Student: The target is alpha-amylase from Dyadobacter: MDKTTNSTWPQADIKLTIREFLKVYQKNPLAMAKLQSLIESQPALKEGSHHWRPTSEDGREFTLQRPHTDNLPYILAWSQILDDREVLCAINLDQRKQAALYVTIDQAMYAQDEKLYRFLGPGQIPAELNIEDRNGKSVRLTIPPNTLVIYGKRSMLL

The starting nanobody, numbered sequentially along its chain, is: EVQLVESGGGLVQAGGSLRLSCAASGFDIELFLTYWYRQAPGKEREWVAAIFGEGFTNYADSVKGRFTISRDNSKNTVYLQMNSLKPEDTAVYYCNVFDLFSPSPKPNYWGQGTQVTVSS

Structure prediction before any mutation:
């Protein structure tokens, strides 16, 4: 069964939540400038296909968290994929509480011992992420309150 | 259904000013990341300015201090005020609206463009 029930998923609710996130996030002009720069320099962010990514707090039970009219999750995680290039994105919509959780990534495009690197996020979160064999392949993200983080391969950095 | 319509281009002497408009219909422009791009003949399209959220703006180095992006949410319109125009600013200017967080297919809408010609 395809997990996408797109016909019942209201765009307006997602956009209002993102607007509220941007209100807080835009008070950090350095982060906003870097986000804009990344959108321009990383074709996958603009031209890639969107893939919601299952997450897990314990690394064992993975669930797919997507915006929903009745229950908006605090953590949204997705990839943008263009050809063999993946950019992993996540938002913590909680205003107070940091999240740390496993997020799946593409199962086929990573070499052994490859890592993901922080493209966007505060300096206190890991600059590098080890890829683990959990639910296929996954990484463990740390996402401060009201924060967008973006990770990708080192070879995609300009 | 979704449309972006640029207007306000034209012929202007170097040192002059123009104000471009990007009117959106079919969606609320304030909910999107909005950009101006330009493309000169024989060149690749290049980013000019961006407006995000409730007032974050950014500009390409080549236009910083001369161009100002703004948004009027009541008219669902983004503007580009272009001052101290140079012949190098001659291009077709495009409005682009993009939403990083939408499900696939990702909204990435472009207008038809408006010509700006700066004569020496």
């Amino acid at each position: 069964m395809d997990k996408t029930t797109n016909s019942t998923w209201p765009q307006a609710d997602i956009k209002l939540t993102i607007r509220e996130f941007l209100k807080v996030y835009q008070k950090n002009p350095l982060a906003m400038a870097k986000l804009q720069s990344l959108i321009e320099s990383q074709p996958a962010l603009k031209e890639g296909s969107h893939h919601w990514r299952p997450t897990s707090e314990d690394g064992r039970e993975f669930t797919l968290q997507r915006p929903h009219t009745d229950n908006l999750p605090y953590i949204l995680a997705w990839s943008q994929i263009l050809d063999d290039r993946e950019v992993l994105c996540a938002i913590n919509l909680d205003q107070r509480k940091q999240a740390a959780l496993y997020v799946t990534i593409d199962q086929a495009m990573y070499a052994q011992d490859e890592k993901l690197y922080r493209f966007l996020g505060p300096g206190q979160i890991p600059a590098e992420l080890n890829i683990e064999d959990r639910n296929g392949k996954s990484v463990r993200l740390t996402i401060p309150p009201n924060t967008l983080v973006i990770y990708g391969k080192r070879s995609m950095l300009l | 259904e979704v449309q972006l319509v640029e207007s306000g281009g034209g012929l202007v002497q170097a040192g002059g000013s123009l104000r471009l408009s990007c009117a959106a219909s079919g969606f609320d422009i304030e909910l999107f990341l909005t950009y101006w791009y330009r493309q000169a003949p024989g060149k690749e399209r290049e980013w000019v300015a961006a407006i995000f959220g409730e007032g974050f703006t950014n500009y390409a180095d080549s236009v910083k201090g001369r161009f100002t992006i703004s948004r009027d949410n009541s008219k669902n319109t983004v503007y580009l005020q272009m001052n101290s125009l140079k012949p190098e600013d001659t291009a077709v200017y495009y409005c682009n609206v993009f939403d990083l967080f939408s499900p696939s297919p990702k909204p990435n809408y472009w207008g038809q463009g408006t010509q700006v010609t700066v004569s020496s």

The structures and changes in binding we discuss are all predictions, not measurements.

What do the binder replacements E54Y and F98P do in the first trial?

Tutor: E54 in CDR2 has a backbone hydrogen bond with target Q26, and F98 in CDR3 rests against target I39, L45 and K46. The pair ranks far worse than the template, meaning the best design so far. No reliable bound structure emerges. Proline removes an aromatic ring and constrains the backbone, which may disrupt CDR3, but E54Y could also contribute.

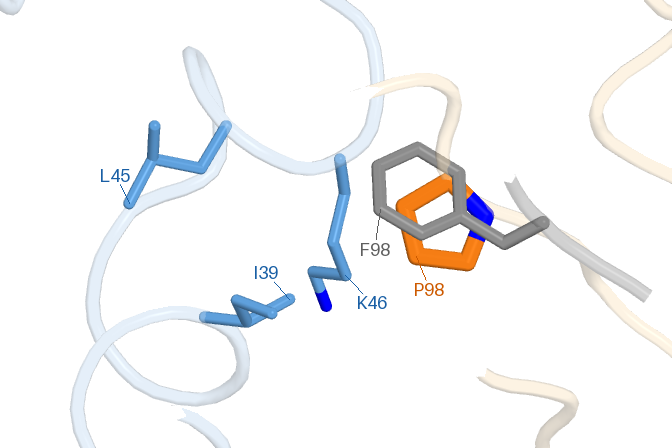
Binder F98P beside target I39, L45 and K46, with the old side chain gray, the new one orange and target residues blue. The close-ups each come from a single predicted structure, whose polar contacts are dashed; a bond that most other predictions lack is treated as absent in the text.

Student: What about L33I in CDR1?

Tutor: L33 only grazes target I39. Predicted binding is essentially unchanged, so the template stays. Isoleucine makes the same marginal contact, as seems reasonable for a side chain of equal size and similar chemistry.

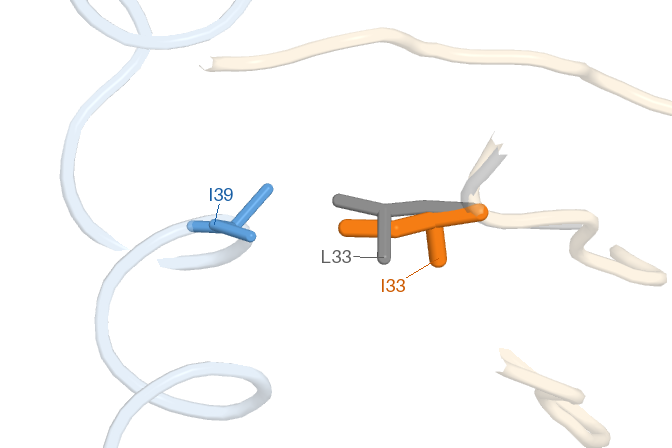
Binder L33I near target I39.

Student: How does L31I with F101S fare?

Tutor: L31 in CDR1 lies against target K15 and R19, while F101 in CDR3 sits among target I18, W78, I91 and L148. There is a large predicted loss, and the binder cannot be placed with confidence. Small, polar serine probably leaves that hydrophobic pocket unfilled, though its effect is not separated from that of L31I.

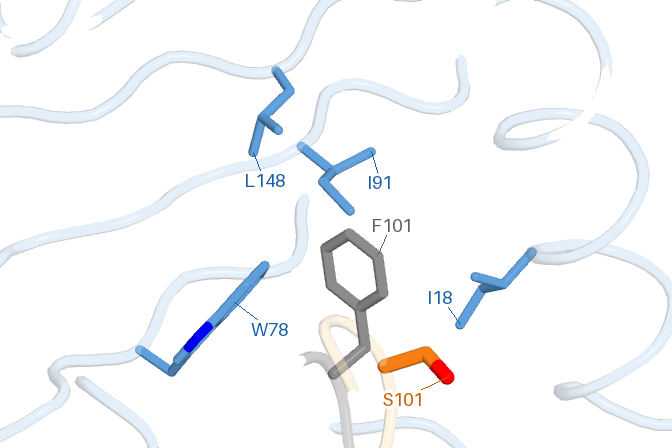
Binder F101S with target I18, W78, I91 and L148.

Student: And L100T with S104K, both in CDR3?

Tutor: L100 contacts target L45, and S104 contacts target H50. This design ranks worse, with no dependable picture of its contacts. Threonine offers less hydrophobic surface than leucine, and lysine adds length and charge, so either could be responsible.

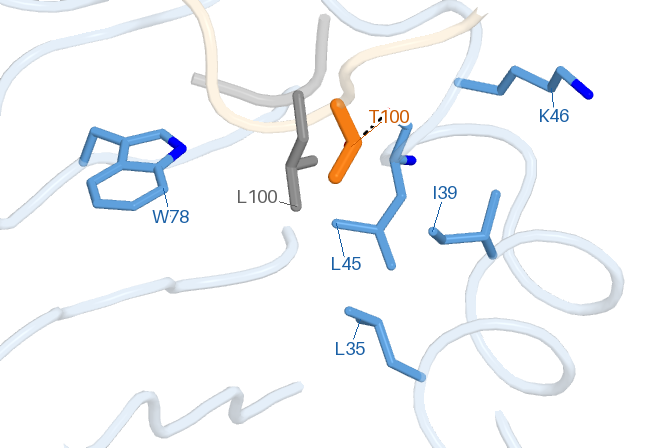
Binder L100T amid target L35, I39, L45, K46 and W78.

Student: Suppose L100T comes with Y35H instead?

Tutor: Y35 in CDR1 leans on target Q36, and L100 again starts against target L45. Predicted binding is greatly reduced, and the bound arrangement is uncertain. Histidine may suit this spot poorly, but without L100T alone we cannot divide the cost.

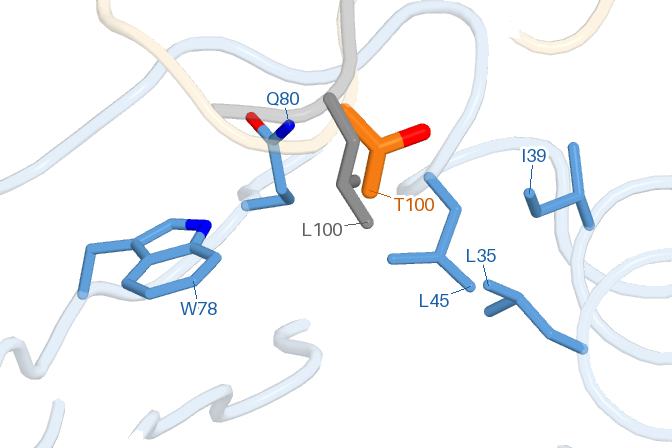
Binder L100T with target L35, I39, L45, W78 and Q80.

Student: What happens with E30V in CDR1?

Tutor: E30 forms a salt bridge with target R19. The variant ranks about the same and is not kept. Valine has no lasting contact with the target, which suggests that the bridge contributes little in this template.

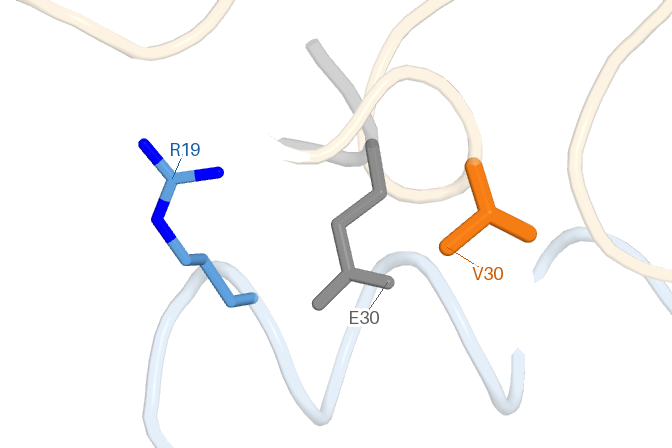
Binder E30V near target R19.

Student: And S102N in CDR3?

Tutor: S102 just brushes target K15 and H50. There is no appreciable predicted change, so serine stays. Asparagine lightly touches target I18 instead, and probably neither residue engages the target enough to matter.

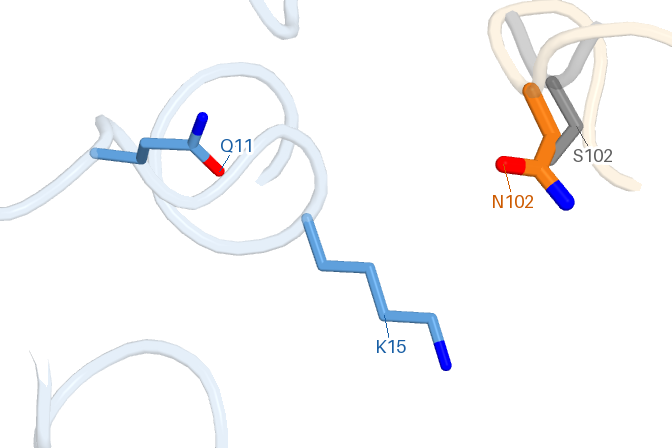
Binder S102N near target Q11 and K15.

Student: What comes of F98Q together with F101L?

Tutor: The F98 ring covers target I39, L45 and K46, and the F101 ring meets target I18, W78, I91 and L148. Replacing both is predicted to destabilize the complex, and no trustworthy structure results. Glutamine is polar, and leucine is smaller and lacks a flat face, so poorer hydrophobic packing at either site is plausible.

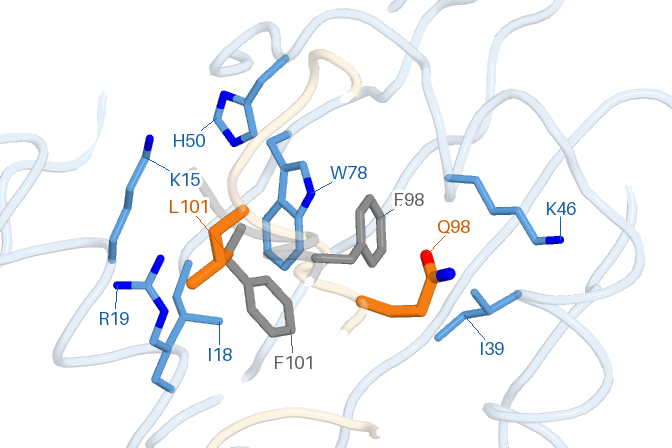
Binder F101L and F98Q with target residues including I18, I39, K46 and W78.

Student: What does N108D do in CDR3?

Tutor: N108 sits against target K46. Predicted binding is reduced. Aspartate makes no steady contact, binder Y37 and N96 lose their hydrogen bonds to target K46, and binder L100 leaves target L45. A negative charge near lysine looks attractive, but here it seems to disturb an existing polar network.

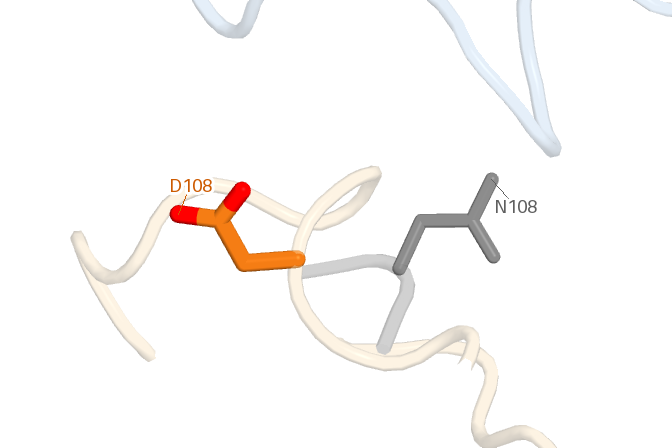
Binder N108D, with the old binder laid onto the new pose.

Student: How about L31Y with F56N?

Tutor: L31 touches target K15 and R19, and F56 in CDR2 covers target M32 and A33. The result is a predicted loss, with the binder's placement unresolved. Asparagine would be a poor cover for that nonpolar patch, although this trial alone cannot clear L31Y.

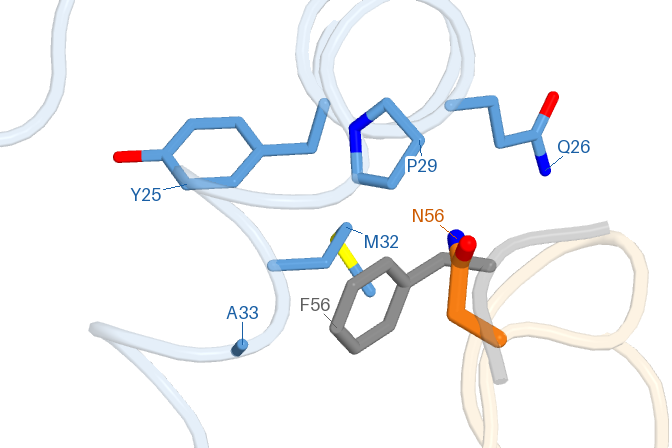
Binder F56N near target Y25, Q26, P29, M32 and A33.

Student: And L31Y with L33F?

Tutor: L31 starts against target K15 and R19, while L33 scarcely reaches target I39. This pair ranks better and becomes the template. Y31 lies along target R19, and F33 packs against M32, L35 and I39 on a target helix, though binder E30 loses its salt bridge. The larger ring at 33 plausibly fills space that leucine and isoleucine leave open, but the credit belongs to the pair.

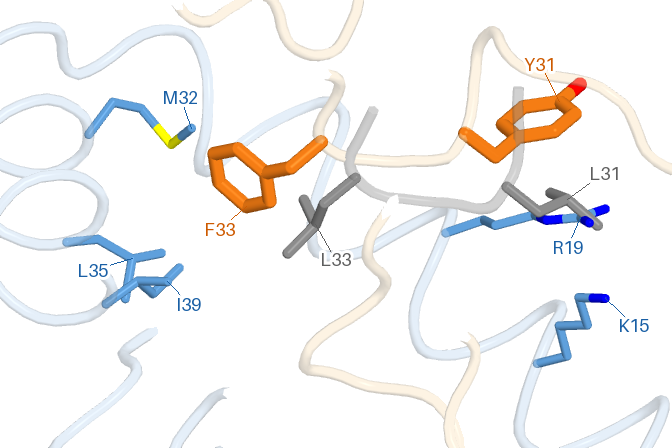
Binder L33F and L31Y with target K15, R19, M32, L35 and I39.

Student: What follows from F27L and E30D in CDR1?

Tutor: Neither F27 nor E30 has a steady target contact in this template. The replacements are predicted to stabilize the complex, and both carry forward. L27 still makes no steady contact, but D30 forms a salt bridge with target R19, and binder Y31 gains target L22 and K23. Since losing the earlier bridge costs little, the benefit may come from how the whole loop settles, through either replacement.

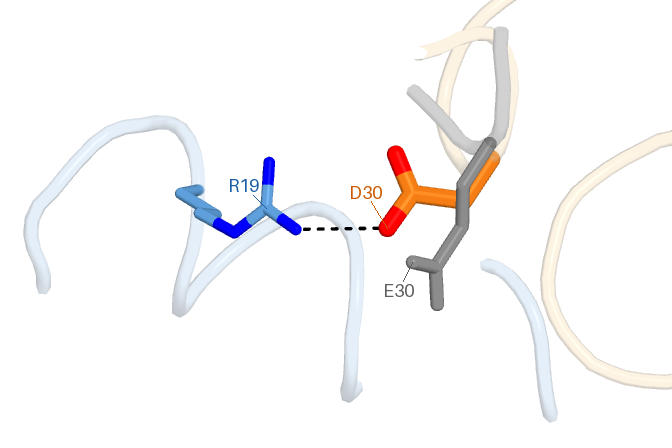
Binder E30D beside target R19.

Student: How do F98I and S104I compare with that template?

Tutor: F98 rests on target I39, L45 and K46, while S104 now has no persistent partner. The design ranks far worse. I98 keeps target I39 and K46 but misses L45, and I104 finds no steady contact. Binder Y37 and N96 lose their hydrogen bonds to target K46, and new contacts from binder D99 and L100 evidently do not compensate. The phenyl ring may help organize the surroundings of that lysine.

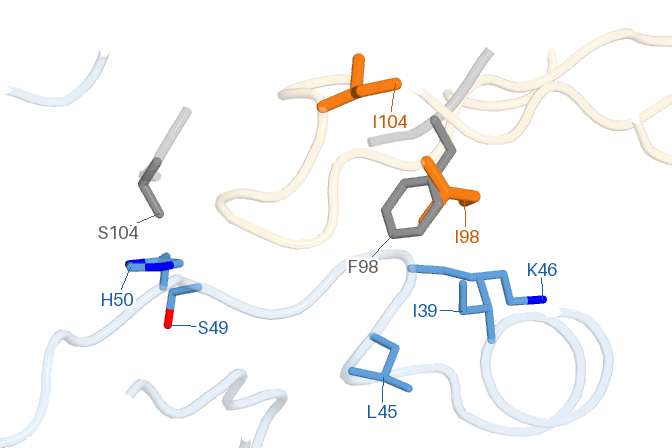
Binder F98I and S104I with target I39, L45, K46, S49 and H50.

Student: What about F101H alone?

Tutor: F101 now nestles against target L22, W78 and L148. The predicted loss is large. Histidine touches target I18, W52 and W78, the binder shifts, and its L100 and N108 lose contacts with target L45 and E47, respectively. This trial isolates position 101, and suggests that a smaller, more polar ring cannot anchor the binder in this pocket as phenylalanine does.

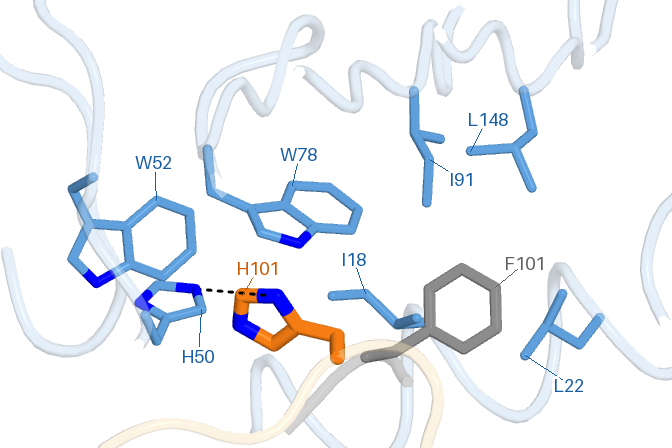
Binder F101H among target residues including I18, L22, W52, W78 and L148.

Student: And N96F with F98Y in CDR3?

Tutor: N96 hydrogen-bonds to target K46, and F98 contacts target I39, L45 and K46. Predicted binding is reduced. Y98 keeps those partners and adds a hydrogen bond to the backbone of target L45, while F96 merely lies against target K46. Binder L100 loses target L45, and binder F101 trades target L148 for I91. The missing bond to lysine or the added bulk could explain it.

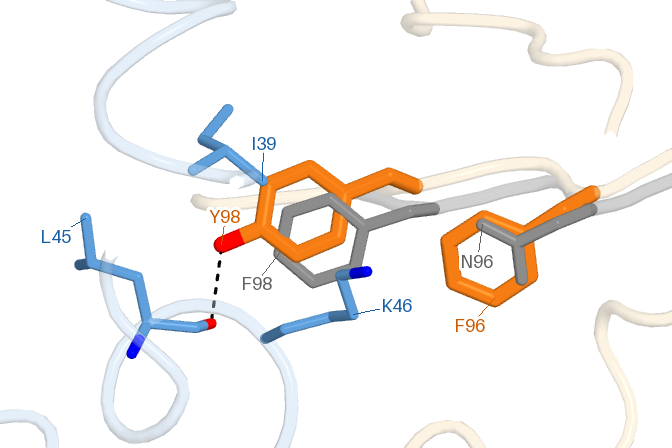
Binder F98Y and N96F beside target I39, L45 and K46.

Student: Where does F33Q with S104Y rank?

Tutor: F33 spans target M32, L35, Q36 and I39, whereas S104 has no steady contact. It ranks worse. Q33 only skims target I39, Y104 stays unengaged, and binder A50 and F56 come away from target Q36. Losing the ring on the helix is the likelier cause, though it is not isolated.

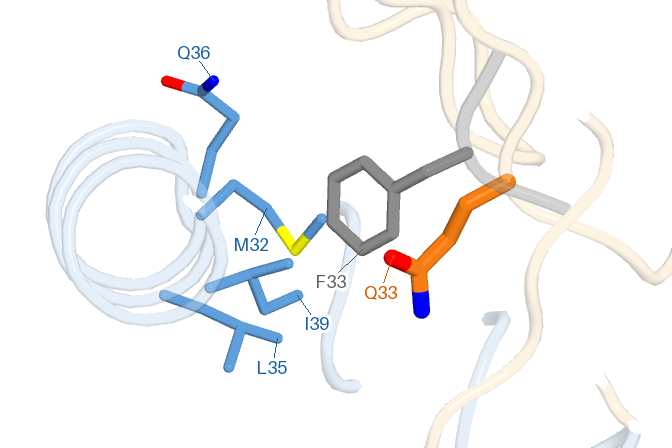
Binder F33Q with target M32, L35, Q36 and I39.

Student: What do N58Y and L100Y do?

Tutor: N58 in CDR2 hydrogen-bonds to target Q36, and L100 touches target L45. Together the replacements are predicted to destabilize the complex greatly. Y58 meets target A33 and Q36, and Y100 meets target L35 and I39. Binder F56 and P103 gain contacts, but binder D30 loses its bridge to target R19, and binder Y37 its hydrogen bond to target E40. The larger rings may win local packing at the expense of the overall fit.

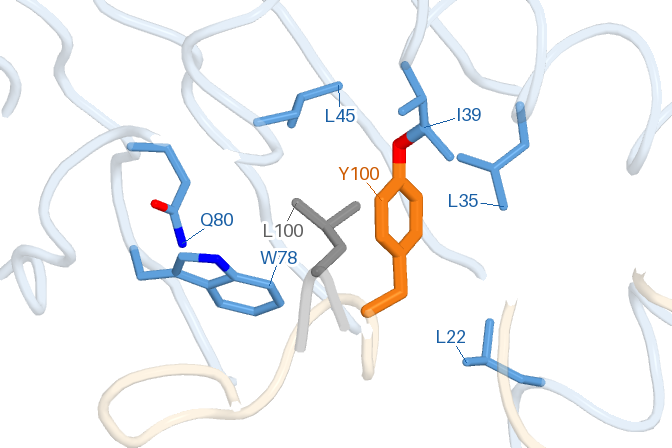
Binder L100Y among target L22, L35, I39, L45, W78 and Q80.

Student: And Y35S in CDR1?

Tutor: Y35 lies against target Q36 and K46. Predicted binding is improved, and this becomes the template. Serine has no steady target contact, so the contacts do not explain the gain. Perhaps a small residue relieves crowding that a tyrosine or histidine ring would cause.

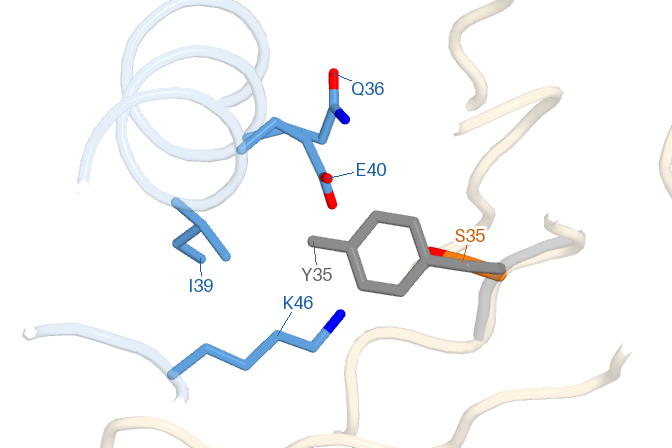
Binder Y35S near target Q36, I39, E40 and K46.

Student: Which design is best overall?

Tutor: It carries F27L, E30D, L31Y, L33F and Y35S, ranks far better than the start, and has a confidently predicted interface: EVQLVESGGGLVQAGGSLRLSCAASGLDIDYFFTSWYRQAPGKEREWVAAIFGEGFTNYADSVKGRFTISRDNSKNTVYLQMNSLKPEDTAVYYCNVFDLFSPSPKPNYWGQGTQVTVSS

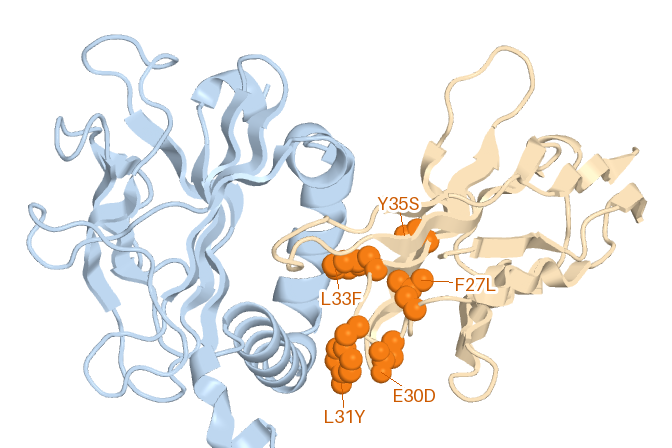
The whole final complex, with the target pale blue, the binder pale orange and side chains that differ from the start as orange spheres.

Student: So what does this target want from a binder?

Tutor: The predictions favor phenylalanines on its hydrophobic patches. The clearest case is binder F101, against target I18, L22, W78 and L148. Paired replacements also support binder F98 on target I39 and K46, and binder F33 and F56 along the helix bearing target M32.

Around them, the predictions favor keeping the polar partners: binder Y37, N96 and a neutral N108 at target K46, and binder N58 at target Q36. In CDR1, they favor D30 and Y31 beside target R19, in combination with L27 and F33, and a small serine at 35.

They argue against smaller or more polar residues at binder 98 and 101, and against aspartate at 108. Leucine remains the safer choice at 100, while the replacements tried at 102 and 104 show no benefit. Added bulk deserves caution wherever its new contacts come at the cost of established hydrogen bonds.